Interviewer: How does a nanobody grip a site where greasy side chains lie among charged ones? Our target is a bacterial UPF0033 domain-containing protein.

Its sequence is: MVNLIVDAKGLACPLPIVKAKKGIDSLEAGQIMEVLTTDKGSMKDFQAWVHQTKHELIEAKEDQGVFTFTVKKRS

The starting nanobody is: QVQLVESGGGLVQAGGSLRLSCAASGFSIRNSISAWYRQAPGKEREWVAAIIDAIGAIKYADSVKGRFTISRDNAKNTVYLQMNSLKPEDTAVYYCYVYDDDDYWGQGTQVTVSA

The two are predicted to dock like this:
Amino acid sequence: MVNLIVDAKGLACPLPIVKAKKGIDSLEAGQIMEVLTTDKGSMKDFQAWVHQTKHELIEAKEDQGVFTFTVKKRS
Amino acid sequence: QVQLVESGGGLVQAGGSLRLSCAASGFSIRNSISAWYRQAPGKEREWVAAIIDAIGAIKYADSVKGRFTISRDNAKNTVYLQMNSLKPEDTAVYYCYVYDDDDYWGQGTQVTVSA
């Protein structure tokens, strides 16, 4: 169940990562955030971000230039 | 109090160089997200460059790649933008942005590039 949807479509670096950090900081452990982006570097950036923060990347997909990242906040 | 103060703007001929500085006070820029934006008269503000510690990356807008370099000196708590090979279309007010739990914006510094 997605607890928060963060729309970062149309935003250039670094704003997608900034919005994702703001979003996840508003959540409790175990909650799930979905982030939507169009920045071309997003797949690599979000994988790095989740790795460094130790959150869980449940799903990362691209469809027609829109990237969707489903992230679970660590417990 | 928290503030960002830009300096180093001015008038320069096309092909010239300037180095912008953004000094932070009241918080540390270590491990932050730091960026430069610019806004020309009558246009929307646009992103120029960023240092994103959270992903270990430094990134540039296509229009400035190879000409501009963003850097940071953590000991001086200062973000820099080295601007080389300047063009008249680089004329804008340049704004420093830092994110560290909150958004911080500088007041801007004018860069004017004459033909």
């Amino acid at each position: 169940m997605v607890n928060l949807i963060v729309d970062a479509k149309g935003l250039a670096c670094p704003l997608p990562i900034v919005k994702a950090k703001k979003g996840i900081d508003s959540l409790e452990a175990g909650q799930i955030m979905e982030v939507l982006t169009t920045d071309k570097g997003s797949m690599k950036d979000f994988q790095a971000w989740v790795h460094q923060t130790k959150h869980e990347l449940i799903e990362a997909k691209e469809d027609q230039g829109v990237f969707t990242f489903t992230v679970k906040k660590r417990s | 109090q928290v503030q960002l103060v830009e300096s180093g703007g001015g008038l320069v001929q096309a092909g010239g160089s300037l180095r912008l500085s953004c000094a932070a006070s009241g918080f540390s820029i270590r491990n932050s997200i730091s960026a430069w934006y610019r806004q020309a008269p009558g246009k929307e503000r646009e992103w120029v460059a960023a240092i994103i510690d959270a992903i270990g990356a430094i990134k540039y807008a296509d229009s400035v790649k190879g000409r501009f370099t963003i850097s940071r000196d953590n000991a001086k708590n200062t973000v820099y933008l080295q601007m080389n090979s300047l063009k008249p279309e680089d004329t804008a007010v340049y704004y420093c942005y830092v994110y560290d739990d909150d958004d911080y914006w500088g007041q801007g510094t004018q860069v004017t590039v004459s033909a």

Designer: It faces a mostly helical surface, where target L15, I17, V18, A48 and W49 sit alongside charged K21, K22 and D45, with C13 and P14 on a loop. All structures here are models, and every binding effect is computed from them, not measured. Numbering is sequential along each chain, with no antibody scheme. Swaps are always in the binder, and each trial is compared with the working design, the best so far.

Interviewer: Take I33M and K59H. I33 in CDR1 rests on target P14 and V18, while K59 in CDR2 touches target C13 and pairs with D45. Is the variant predicted to bind more tightly?

Designer: No, less tightly. Its placement is uncertain, but mostly neutral histidine would probably sacrifice the salt bridge.

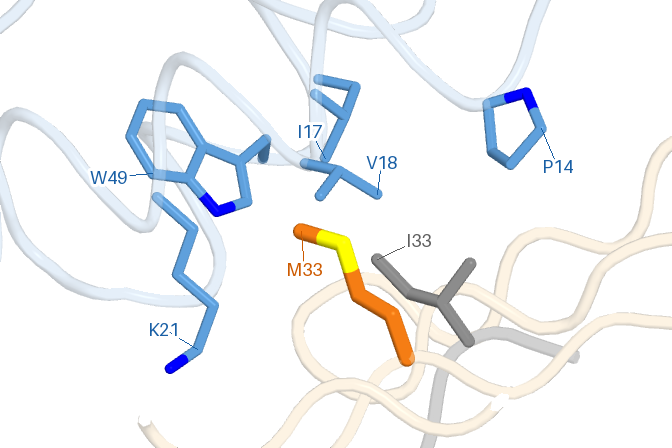
I33M near target P14, I17, V18, K21 and W49, with the old side chain gray, the new one orange and target residues blue. These views use one predicted model apiece and draw its polar contacts as dashes; the text counts only contacts that most of the models share.

Interviewer: In CDR2, A50 touches target P14, and I55 lies against target I17, D45, A48 and W49. Gain, loss or no change from A50L with I55M?

Designer: A predicted loss, with no reliable structure. Leucine may crowd the proline, or flexible methionine may fit less snugly than isoleucine.

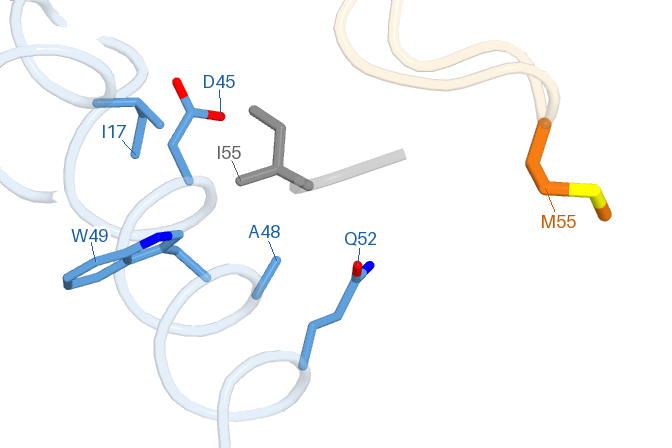
I55M laid onto the earlier design's pose, beside target I17, D45, A48, W49 and Q52.

Interviewer: In CDR3, Y97 grazes target L15 and V18, and D101 pairs with target K21 near the like-charged D25. Which way does affinity move with Y97I and D101Y?

Designer: It stays roughly put in the prediction, so neither is kept. I97 has no stable contact, Y101 brushes target K22, and binder Y99 shifts from the target lysines to P14 and L15. Losing both an attraction and a repulsion may even out.

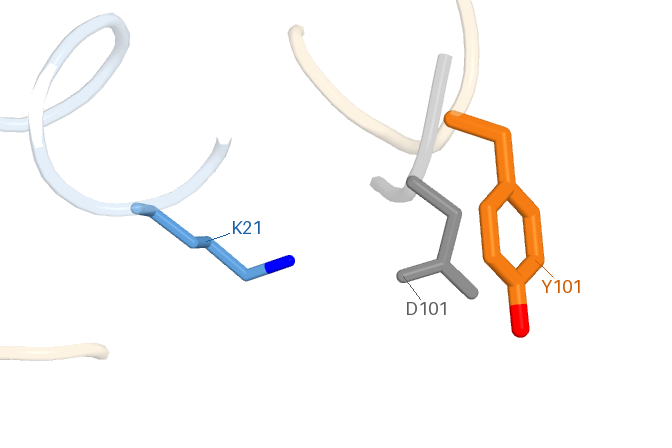
D101Y beside target K21.

Interviewer: I52 in CDR2 covers target C13 and P14, and D103 in CDR3 pairs with target K22. Do I52F and D103E tighten predicted binding?

Designer: No, they weaken it. Without a trustworthy pose, I can only suggest that the ring is too bulky or the longer acid misplaces its charge.

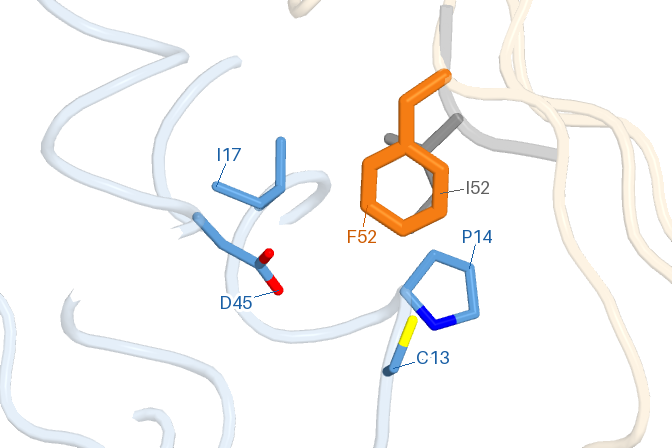
I52F near target C13, P14, I17 and D45.

Interviewer: N31 and S34 in CDR1 make no lasting target contact. Gain, loss or no change from N31G with S34T?

Designer: Essentially no predicted change, and neither is retained. The new residues also stay off the target, which probably explains it.

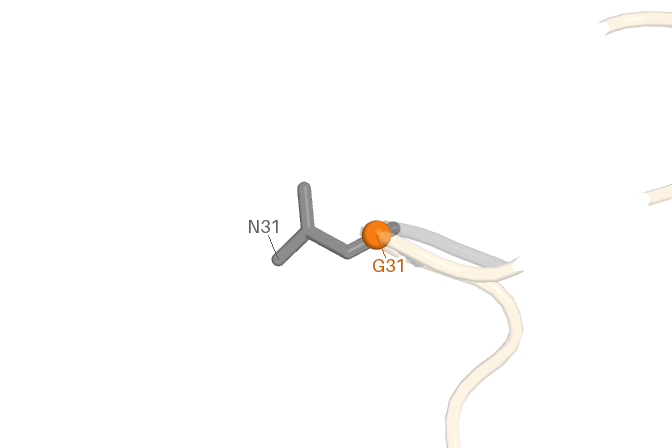
N31G, with no target residue close enough to draw.

Interviewer: D53 in CDR2 skims target Q52, and D100 in CDR3 has no regular partner. Where does affinity go with D53V and D100S?

Designer: Nowhere much, as computed, so the starting design stays. V53 holds no contact and S100 grazes target K21. Binder I55 leaves target I17, and binder D101 leaves both target K21 and D25, changes that may offset one another.

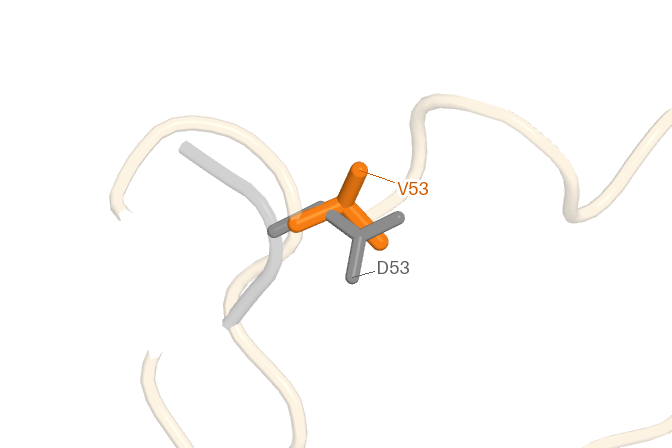
D53V, with no target residue near enough to show.

Interviewer: I55 sits among target I17, D45, A48 and W49, and Y99 in CDR3 spans target V18, K21 and K22. Does the I55T, Y99H variant bind more tightly?

Designer: No, less tightly by prediction, and its pose is unresolved. Both replacements offer less nonpolar surface, so either could weaken packing.

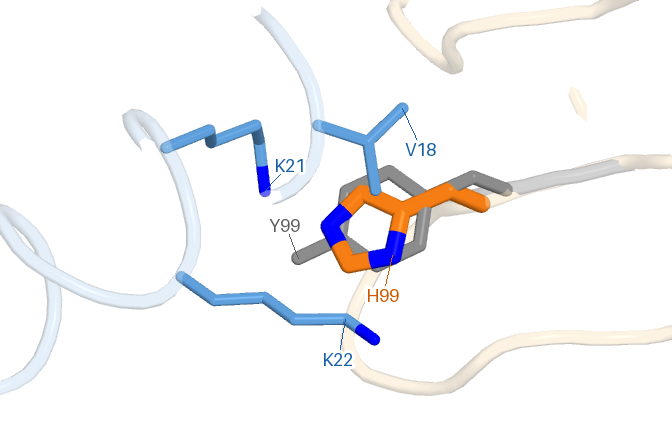
Y99H beside target V18, K21 and K22.

Interviewer: I33 contacts target P14 and V18, while A54 in CDR2 only just reaches target I17, A48, W49 and Q52. Gain, loss or no change from I33T with A54M?

Designer: A predicted gain, and both enter the working design. T33 keeps target P14, and M54 settles against target I17, V18, K21 and W49. Binder framework Y37 gains a hydrogen bond to the target C13 backbone, though binder K59 leaves C13 and binder D101 leaves target K21 and D25. Methionine plausibly fills space that alanine leaves empty, but the swaps are not separated.

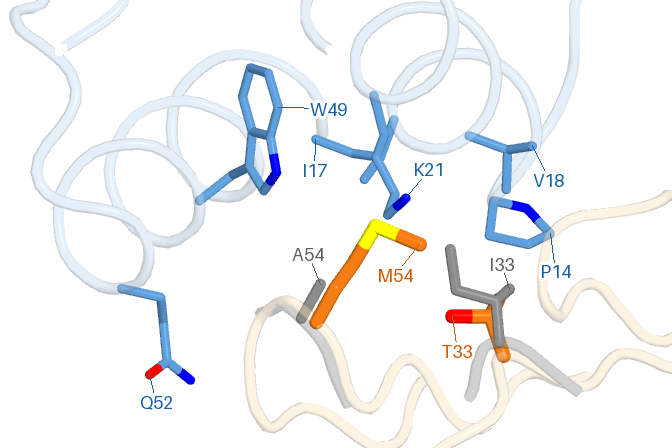
A54M and I33T with target P14, I17, V18, K21, W49 and Q52.

Interviewer: T33 now rests on target P14, and I55 still meets target I17, D45, A48 and W49. Which direction does affinity take with T33N and I55G?

Designer: Sharply downward in the prediction, with no dependable pose. Glycine removes the packing side chain and may loosen the loop, although asparagine could contribute too.

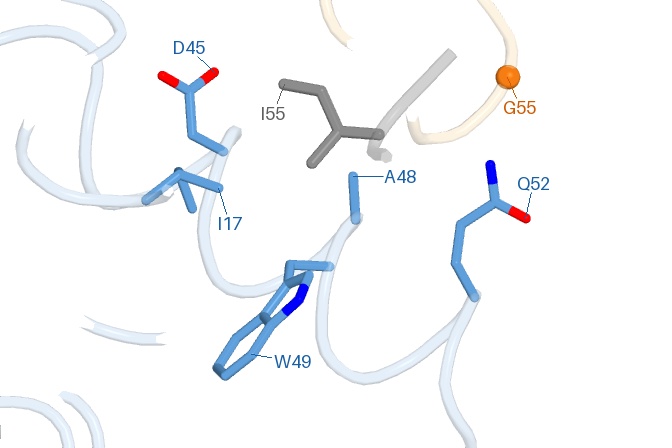
I55G laid onto the earlier design's pose, near target I17, D45, A48, W49 and Q52.

Interviewer: M54 and I55 together cover target I17, V18, K21, D45, A48 and W49. Is binding tighter with M54V and I55Y?

Designer: No, it is predicted to be far weaker. The geometry is uncertain, but valine may fall short, and tyrosine may overfill the neighboring space.

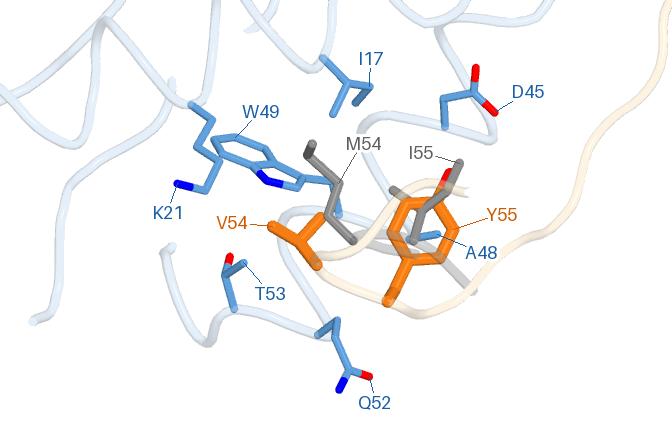
I55Y and M54V among target I17, K21, D45, A48, W49, Q52 and T53.

Interviewer: Y97 now leans on target L15, and Y99 on target V18, K21 and K22. Gain, loss or no change from Y97L with Y99K?

Designer: A large predicted loss. L97 keeps target L15, joined by binder D102, but K99 finds no stable partner and binder D103 loses its salt bridge to target K22. The target's lysines probably repel the added positive charge.

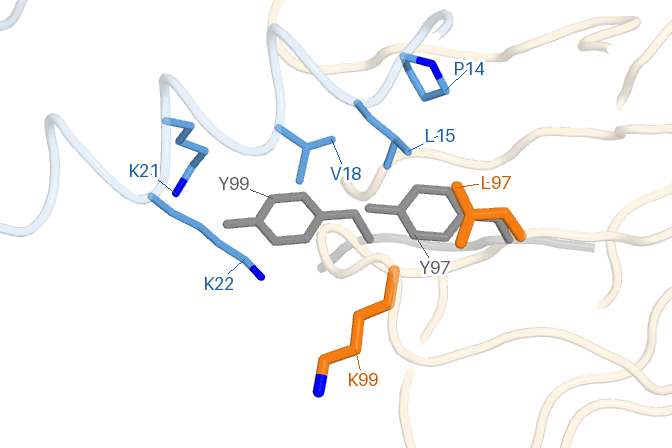
Y97L and Y99K with target P14, L15, V18, K21 and K22.

Interviewer: D53 brushes target Q52, and Y99 covers target V18 and both lysines. Which way does affinity move with D53F and Y99V?

Designer: Downward, as modelled. F53 makes no lasting contact, V99 reaches only target V18, and binder I55 slips off target I17. Valine seems too short to lie along the lysines' hydrocarbon stems.

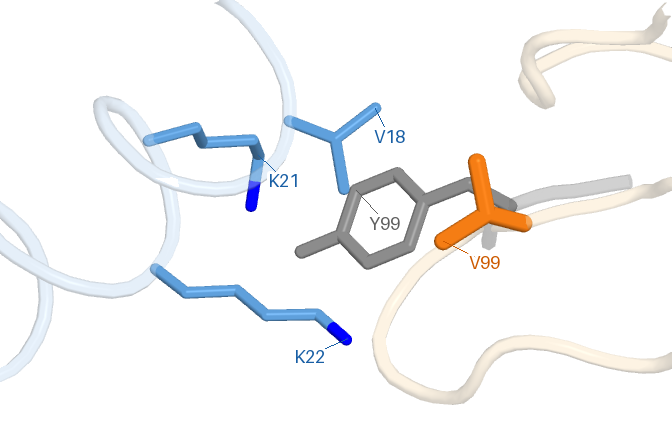
Y99V beside target V18, K21 and K22.

Interviewer: I55 nestles against target I17, D45, A48 and W49, and K59 pairs with that same D45. Do I55Y and K59T give tighter binding?

Designer: No, much weaker predicted binding, without a credible pose. Threonine cannot form the salt bridge, and a second poor result involving I55Y hints at crowding.

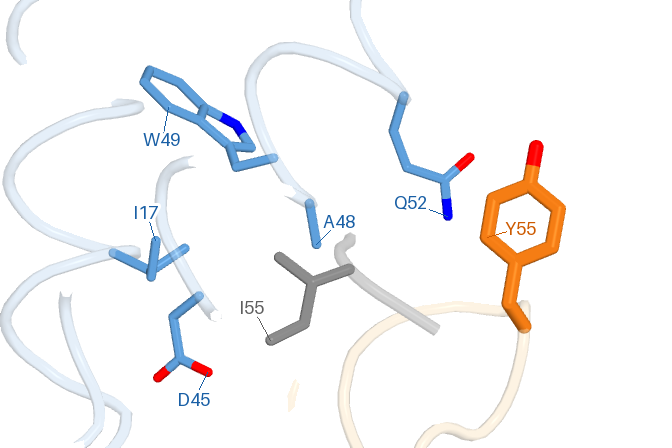
I55Y laid onto the earlier design's pose, beside target I17, D45, A48, W49 and Q52.

Interviewer: T33 touches target P14, and M54 reaches target I17, V18, K21 and W49. Gain, loss or no change from T33I with M54I?

Designer: A computed loss. I33 regains target V18, but I54 keeps only target W49, and binder I55 loses target I17. Branched isoleucine apparently cannot match methionine's reach.

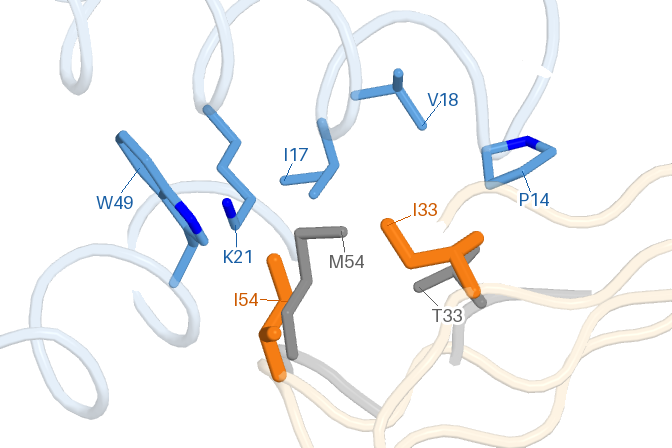
M54I and T33I with target P14, I17, V18, K21 and W49.

Interviewer: I52 sits on target P14, and Y99 on target V18, K21 and K22. Where does affinity go with I52A and Y99F?

Designer: Steeply downward in the prediction. A52 loses hold of the target, while F99 keeps tyrosine's partners. Elsewhere, binder W47 hydrogen-bonds to the target C13 backbone, binder Y97 reaches target P14, and binder D101 pairs with target K21. Lost packing at 52 seems the likelier cause, though the missing hydroxyl may matter.

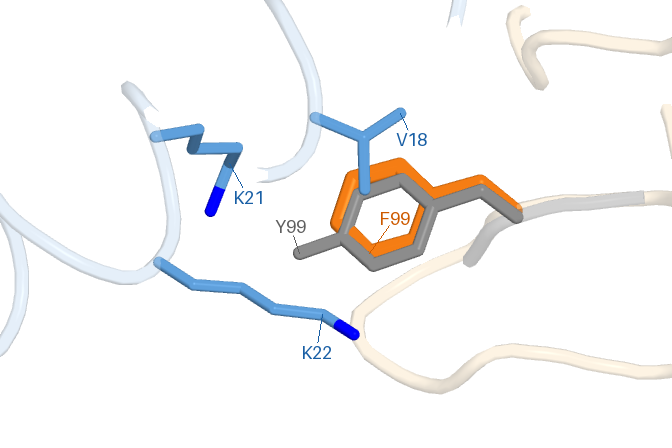
Y99F beside target V18, K21 and K22.

Interviewer: K59 forms a salt bridge with target D45, and D100 has no steady partner. Does the K59R, D100A variant bind more tightly than the working design?

Designer: Yes, more tightly by prediction, and both swaps carry forward. R59 keeps the bridge and also lies against target C13, A100 stays off the target, and binder I55 lets go of target I17. Arginine's broad, flat end may combine packing with charge pairing, though removing the aspartate could also help.

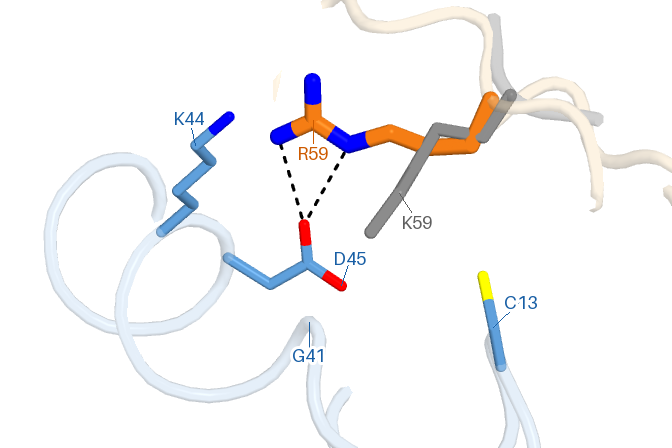
K59R near target C13, G41, K44 and D45.

Interviewer: I52 now contacts target C13 and P14, and I55 target D45, A48 and W49. Gain, loss or no change from I52L with I55V?

Designer: A large predicted loss. L52 keeps its partners, V55 trades target D45 for I17 and adds a backbone hydrogen bond to target Q52, and binder Y97 reaches target P14. These contacts don't explain the drop; exact shape may matter.

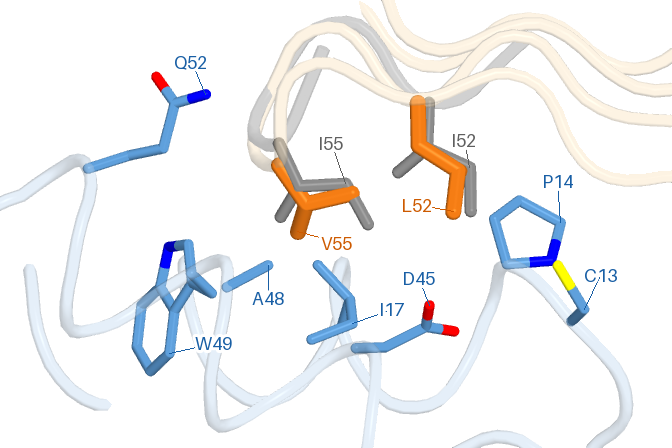
I55V and I52L among target C13, P14, I17, D45, A48, W49 and Q52.

Interviewer: M54 lies across target I17, V18 and K21, and R59 engages target C13 and D45. Which direction does affinity take with M54I and R59K?

Designer: Downward, as computed. I54 exchanges target V18 for W49, and K59 keeps only the salt bridge. Binder I55 regains target I17, but binder I52 and Y99 lose target C13 and K21, respectively. Thinner coverage of target V18 and C13 may be responsible.

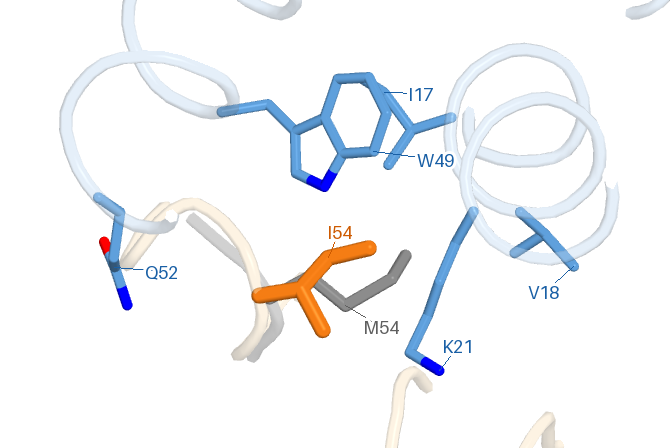
M54I near target I17, V18, K21, W49 and Q52.

Interviewer: With M54 on target I17, V18 and K21, and Y97 on target L15, do M54Y and Y97E tighten binding?

Designer: No, predicted binding is far weaker. Y54 keeps those partners and adds target W49, but E97 disengages. Contacts shift elsewhere too, with binder Y37 and I52 both leaving target C13. A charge probably suits the greasy target L15 poorly, though the ring at 54 may also displace its neighbors.

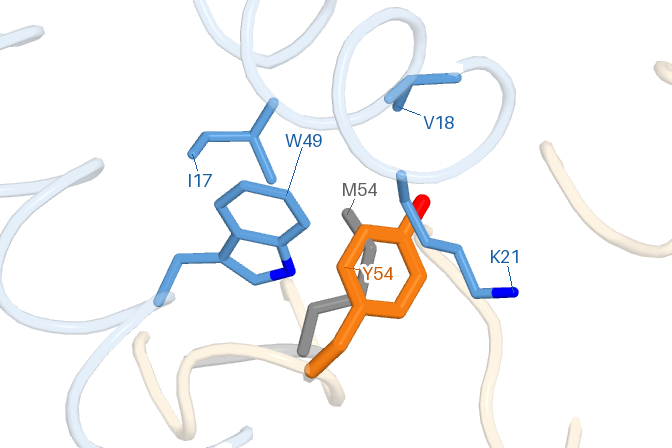
M54Y beside target I17, V18, K21 and W49.

Interviewer: Which design comes out best overall?

Designer: The one carrying I33T, A54M, K59R and D100A. It is predicted to bind far better than the start, with a confidently modelled interface.

Its sequence is: QVQLVESGGGLVQAGGSLRLSCAASGFSIRNSTSAWYRQAPGKEREWVAAIIDMIGAIRYADSVKGRFTISRDNAKNTVYLQMNSLKPEDTAVYYCYVYADDDYWGQGTQVTVSA

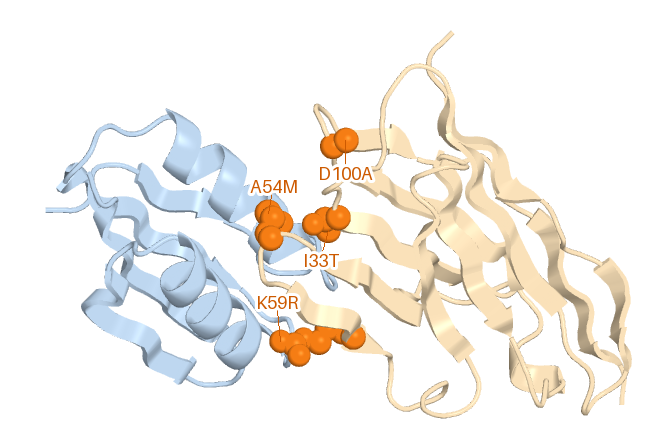
The whole final complex, with the target pale blue, the binder pale orange and the side chains changed by I33T, A54M, K59R and D100A as orange spheres.

Interviewer: So what does this target want from a binder?

Designer: The predictions favor closely fitted nonpolar packing flanked by complementary charges. In CDR2, that means isoleucine at 52 over target C13 and P14, long, flexible methionine at 54 across target I17, V18 and K21, and isoleucine at 55 against target A48 and W49. In CDR3, they favor an uncharged residue at 97 by target L15 and tyrosine at 99 along target V18 and the lysine stems. Binder R59 and D103 pair with target D45 and K22, while binder T33, A35, Y37 and W47 surround the target loop.

Because the swaps come in pairs, each preference is an inference. Still, the predictions argue against reshaping the binder's isoleucines at 52 and 55, putting short branched residues at 54, removing the positive charge at 59, shrinking 99, or placing a charge at 97 or 99.